# A minibinder against a DUF1993 domain-containing protein

The binder covers a surface of this DUF1993 domain-containing protein made of helices, the loops beside them and a short stretch of strand. Charged side chains dominate it, with a few hydrophobic patches between them. All structures and effects described here are computational predictions, scored at the interface rather than measured.

Target sequence: MTISMYGMTVPFFQRMLTNLLAIMDKADAYAAERNFDTGVLVASRLAPDMLPFRSQLQIATDHAKGCVSRLSGQPVPSWADDEITFDELRARLRKTLDLLATIKPEDLEGSDTRPVTLKLRAGDVTLSGEDYVVQRALPNFFFHVTTAYAILRHNGVPVGKSDYLG

Starting binder, 76 residues: SLTSREYAIEVIQSNLDAFDELDGGDDDDGRERRERWRRALASASDDELEEVVARARDEVDTIEEYYEILDEVFFP

This is the structural model for those sequences.
Amino acid sequence: MTISMYGMTVPFFQRMLTNLLAIMDKADAYAAERNFDTGVLVASRLAPDMLPFRSQLQIATDHAKGCVSRLSGQPVPSWADDEITFDELRARLRKTLDLLATIKPEDLEGSDTRPVTLKLRAGDVTLSGEDYVVQRALPNFFFHVTTAYAILRHNGVPVGKSDYLG
Amino acid sequence: SLTSREYAIEVIQSNLDAFDELDGGDDDDGRERRERWRRALASASDDELEEVVARARDEVDTIEEYYEILDEVFFP
Repeated sequence: MTISMYGMTVPFFQRMLTNLLAIMDKADAYAAERNFDTGVLVASRLAPDMLPFRSQLQIATDHAKGCVSRLSGQPVPSWADDEITFDELRARLRKTLDLLATIKPEDLEGSDTRPVTLKLRAGDVTLSGEDYVVQRALPNFFFHVTTAYAILRHNGVPVGKSDYLG
Repeated sequence: SLTSREYAIEVIQSNLDAFDELDGGDDDDGRERRERWRRALASASDDELEEVVARARDEVDTIEEYYEILDEVFFP
């Protein structure tokens, strides 16, 4: 039995974004306990040159959004990156979960061979839907979700692998 | 309602603003560089804006890499 295109995308995006919301709840409790504003966490980076927590969530959700839209043959919705607060970032995660909830398994039937064209530094690259998911969408999504987790953990938020995995 | 172009401009502007806050009190070279990008943003084509947003989502880990995309696309 093979994993469907739906089965290897939507439930995984949903699980990880739901887990990230719970992790952010713990970050709120931690900030309240330690008497600091979560704006510090929004702006936090693992290294001085790396993208901040804000960007990690914006990019992660964009990959989930982009993946399901491209695989279903629909235009990718345009979302601004205007979140400034922890609560606004939560709203973006929930907005992404709302979009994912509209995707049905039949919407992704045949998407494994559907051509997906990406604008990369080397120029336009066309991948099959399956190759796009395995080579770009999932690795990018998990890279940024993991980095977001790591930023919070690095700042002392009491979360671990069990929170990440759910 | 905002067009696809307007959303792309807002994405790029929002990220530049956020990175300015992280740099805080940056030197003259950094200020001139960012102002140059803001001016280019106002006159950029739809294809250039789309390329910046797409590449930033897929290929970027650092703020410097974000800035490199702006330079490559706006000032080839």

The binder's helix 1 runs from the target's S78–D82 loop toward its R45. Helix 3 meets the target's K119–R121 segment and R136, and the following loop lies along the target's D49–L51.

## Helix 1 and the acidic loop

The first variant, Y7->D/V11->F/V60->I, is expected to be a far weaker binder than the starting design. Originally Y7 rests on the target's S78 and A80, V11 on its A80 and D81, and V60 on its L51. The variant has no reliable docked position, so the loss cannot be traced to one replacement.

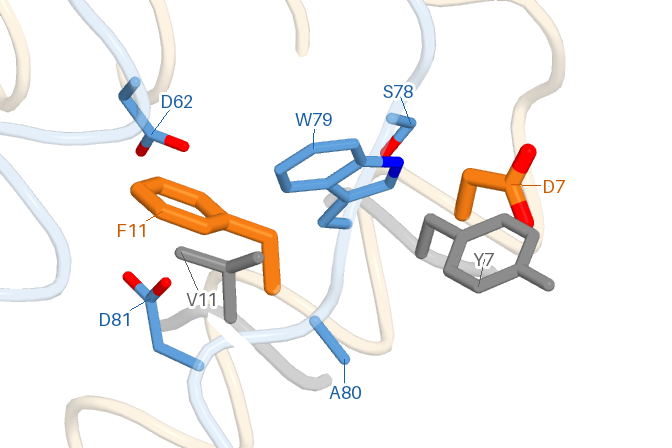
Y7->D and V11->F near the target's S78–D81, with old side chains gray, new ones orange and target residues blue. The close-ups each come from a single predicted structure, whose polar contacts are dashed; the text counts only contacts that most of the models share.

S14->N/V53->I is expected to enhance affinity and becomes the current lead. Serine only grazes the target, whereas asparagine hydrogen-bonds to the target's A80 backbone and packs against its D81 and D82. The binder's A18 also settles on target R54. Position 53 makes no lasting contact in either form, so the longer polar side chain at 14 is the likelier cause, though it is not tested alone.

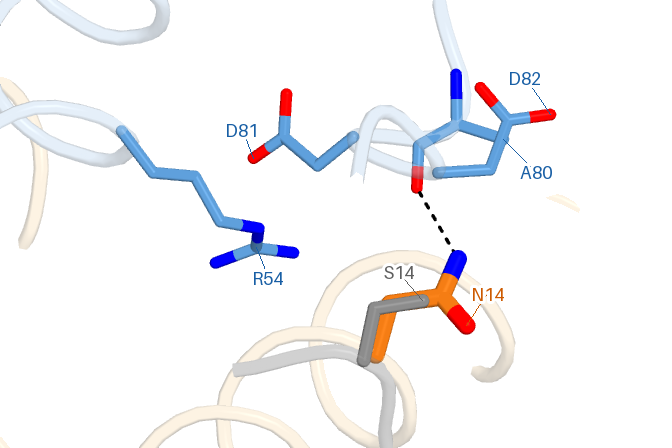
S14->N beside the target's R54, A80, D81 and D82.

## Helices 3 and 4

With D71->E, predicted binding is much weaker. D71, in helix 4, has no persistent contact with the target, yet the variant cannot be placed with confidence. The contacts do not explain this.

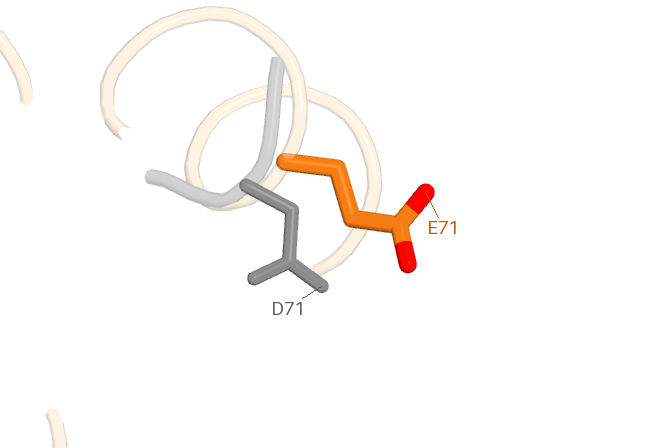
D71->E, with no target residue close enough to draw.

E59->N is also far inferior by the score. The glutamate lies against the target's L120 and R121 and hydrogen-bonds to the R121 backbone, while the asparagine variant finds no dependable binding mode. Reach, negative charge or both may matter beside this basic segment.

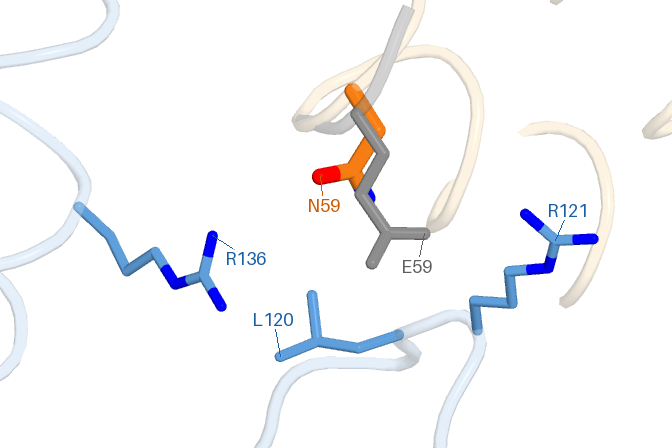
E59->N overlaid on the earlier design's pose, near the target's L120, R121 and R136.

E10->K/A54->Q/D58->E is expected to be a stronger binder, and all three replacements are carried forward. Lysine at 10 hardly reaches the target's A80, but it removes an acid from beside target D82. Glutamine at 54 packs on the target's K119 and hydrogen-bonds to its backbone, where alanine only brushed it. E58 keeps the aspartate's contacts with target L120, R136 and N140. Less repulsion and the new hydrogen bond could both contribute.

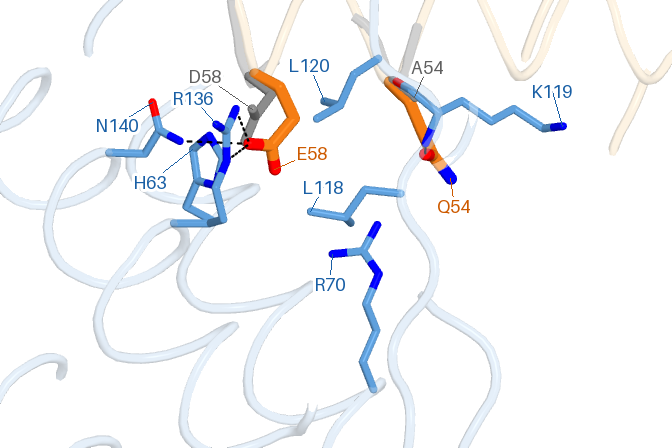
D58->E and A54->Q near the target's L118–L120, R136 and N140.

## Helix 1 and the loop before helix 4

N14->L/V60->M is expected to reduce affinity sharply. Leucine cannot make the asparagine's hydrogen bond to the target's A80 and retains only the packing on its D82. Methionine, like valine, sits on target L51. The binder's A18 and L22 also lose contacts, suggesting that helix 1 shifts, though either replacement could be responsible.

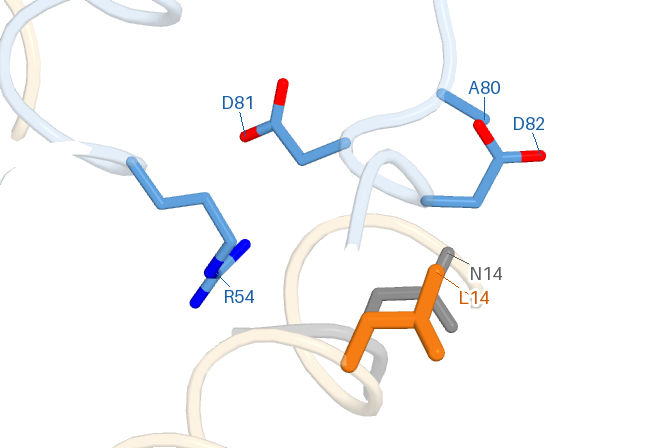
N14->L beside the target's R54, A80, D81 and D82.

Y7->E leaves predicted binding about the same, and the current lead keeps its tyrosine. Glutamate stays on the target's S78 but gives up its A80, so the aromatic ring seems to add little.

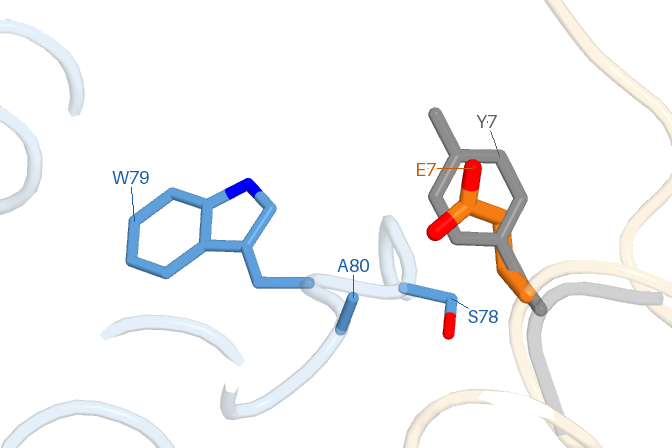
Y7->E next to the target's S78, W79 and A80.

F19->A/I63->R is inferior by the score. Alanine loses the phenylalanine's packing on target L51, though its backbone hydrogen-bonds to target R45. Arginine keeps the main-chain bond to the target's D49 and adds a bond to its P48 backbone, but brings positive charge near its R45. The binder's D23 also loses a salt bridge to that arginine. Lost hydrophobic cover and repulsion plausibly outweigh the new bonds.

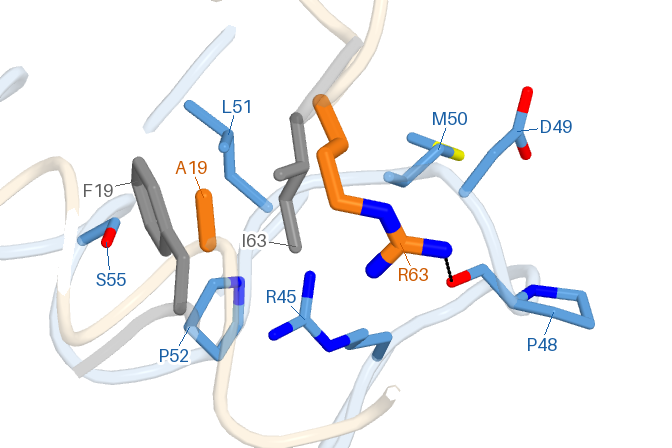
I63->R and F19->A around the target's R45 and P48–P52.

V11->K is expected to enhance affinity and joins the current lead. Lysine preserves the valine's packing on the target's A80 and D81 and adds salt bridges to its D62 and D81. These apparently more than pay for the nearby target K65 and R92, and for the binder's R57 giving up its own bridge to D62. Here the credit belongs to a single replacement.

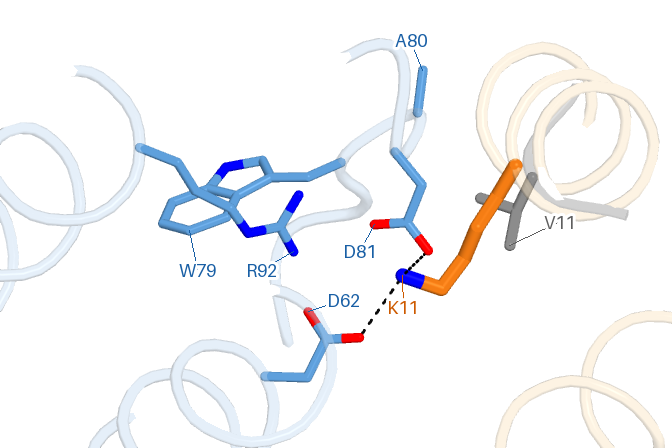
V11->K among the target's D62, A80, D81 and R92.

Predicted binding is weaker for Y7->E/I63->P/D71->E. E7 only skims the target's S78–A80, and E71 makes no stable contact, although this time the complex can be modelled. Proline has no amide hydrogen, and the main-chain bond from position 63 to target D49 disappears. It packs on target L51 instead, while the binder's V60 loses that contact. The missing bond is a plausible cause, but D71->E is also unfavorable alone.

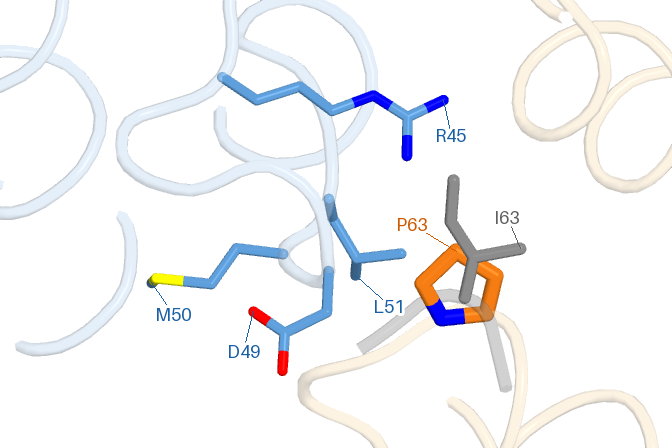
I63->P beside the target's R45 and D49–L51.

K11->V/N14->A is expected to be a weaker binder. Valine forfeits the salt bridges to target D62 and D81. Alanine still packs on the target's D81 and D82, but trades the bond to its A80 for a main-chain bond to its R54. The result agrees with the earlier gain from lysine and leaves the alanine's share unknown.

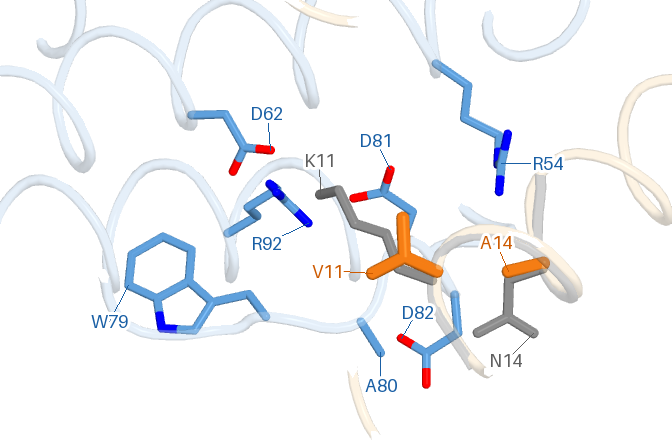
K11->V and N14->A near the target's R54, D62 and A80–D82.

Y7->E, now tried with K11 present, again makes no clear difference to the score. Glutamate touches the target's S78 and replaces the tyrosine's packing on A80 with a hydrogen bond to that residue's backbone, apparently an even exchange. Tyrosine stays.

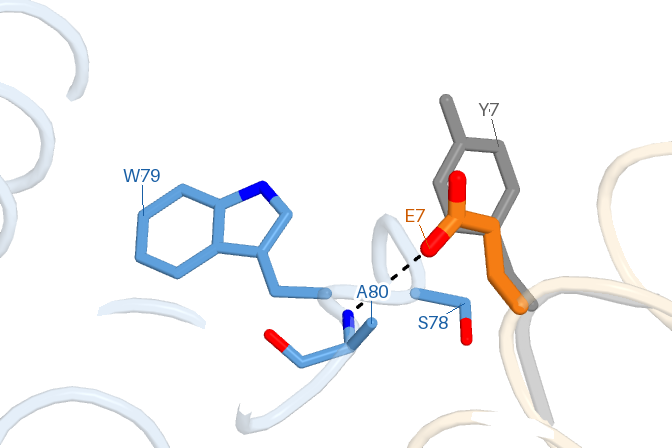
Y7->E alongside the target's S78, W79 and A80.

## Around the target's R121

For Y7->Q/E59->D/E72->K, predicted binding is far weaker. Glutamine makes only glancing contact with the target's S78–A80. Aspartate keeps the contacts with target L120 and R121 and even adds a salt bridge to target R136. Lysine at 72, however, gives up a salt bridge to R121, and the binder's Q54 loses its bond to target K119. Charge reversal beside an arginine is a reasonable suspect, but the effects cannot be separated.

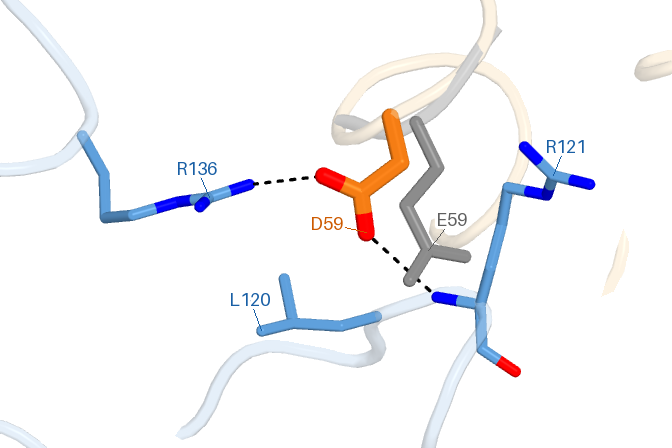
E59->D near the target's L120, R121 and R136.

## The edges of the interface

A18->L is expected to leave affinity essentially unchanged and is not kept. Leucine adds the target's P52 to the alanine's contact with target R54. There seems to be room for bulk here, with little reward for it.

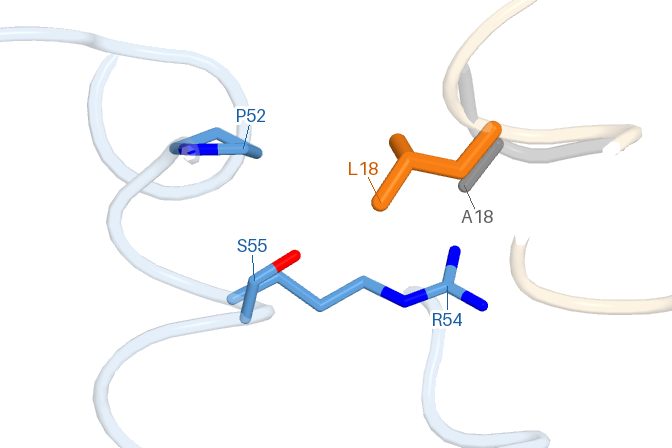
A18->L against the target's P52, R54 and S55.

T3->S is level with the current lead by the score, so threonine remains. Neither residue, in the binder's N-terminal loop, holds any contact with the target.

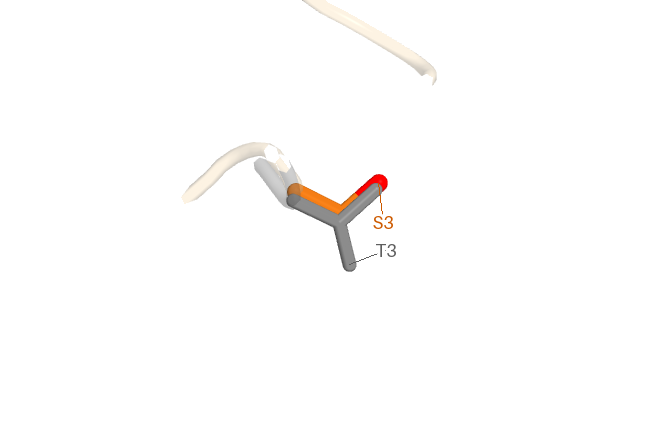
T3->S, with no target residue within drawing range.

Predicted binding is also similar with E65->G, which is not adopted. Glycine can destabilize a helix, but this helix 4 position does not engage the target in either form.

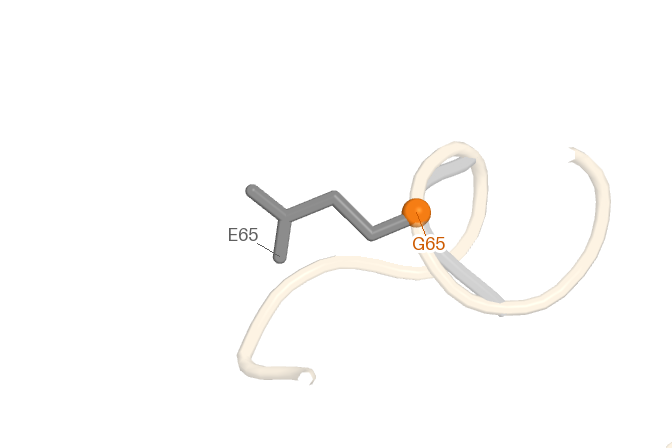
E65->G, with no target residue near enough to show.

K10->Q is expected to bind about as well, and lysine is retained. Both side chains just brush the target's A80. This suggests that any earlier benefit at position 10 comes from removing the acid rather than adding a positive charge.

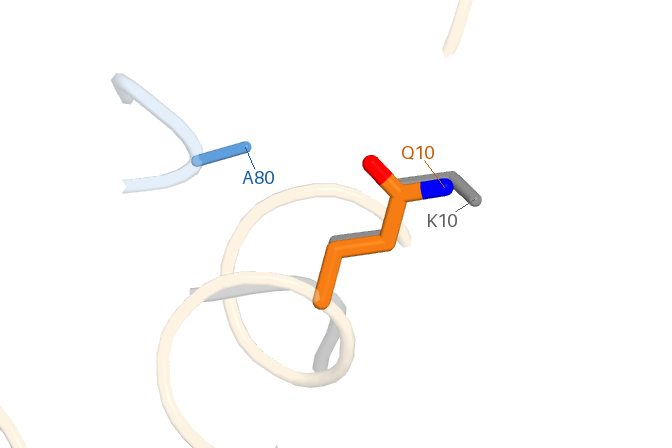
K10->Q near the target's A80.

## Helix 1 and the target's R45–P52 loop

Y7->W/F19->A/L22->V is expected to reduce affinity greatly. Tryptophan keeps only the contact with target A80, and alanine again abandons target L51. Valine scarcely reaches the target, where leucine packed on its A43, R45 and P52. The binder's D61 also loses its main-chain bond to L51, and a new salt bridge from binder E21 to target R45 does not make up the difference. Shrinking two neighboring hydrophobic residues probably loosens this end of the interface.

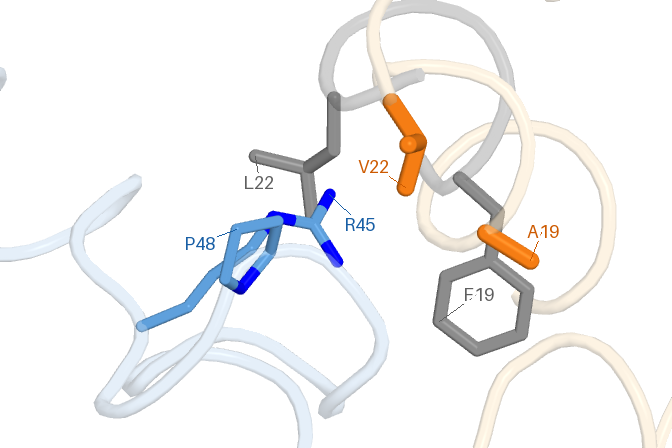
L22->V and F19->A near the target's R45 and P48, with the old binder overlaid on the new pose.

## What the target wants

The best design carries E10->K/V11->K/S14->N/V53->I/A54->Q/D58->E. It has a confidently modelled interface and is expected to be a far stronger binder than the starting design.

Final sequence: SLTSREYAIKKIQNNLDAFDELDGGDDDDGRERRERWRRALASASDDELEEVIQRAREEVDTIEEYYEILDEVFFP

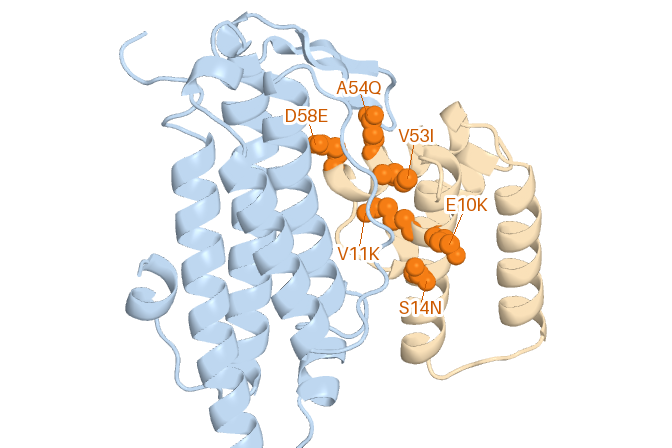
The final complex, with the target pale blue, the binder pale orange and side chains that differ from the start as orange spheres.

On helix 1, the predictions favor lysine at 11 to pair with the target's D62 and D81, the best-isolated gain. Grouped replacements also support asparagine at 14 for the target's A80 backbone, no acid at 10, and large hydrophobic residues at 19 and 22 over the target's L51 and P52.

Along the target's basic K119–R121 segment and R136, they favor glutamine at 54 and acids at 58, 59 and 72, although only position 59 is tested alone. Binder positions 61 and 63 are best left able to make main-chain bonds to the target's L51 and D49. Positions 3, 7, 10, 18 and 65 each tolerate the single replacement tried.

The predictions argue against asparagine at 59 and, for no evident reason, glutamate at 71. On less direct evidence, they also argue against leucine at 14, small residues at 19 and 22, proline at 63, and positive charges facing the target's R45 or R121.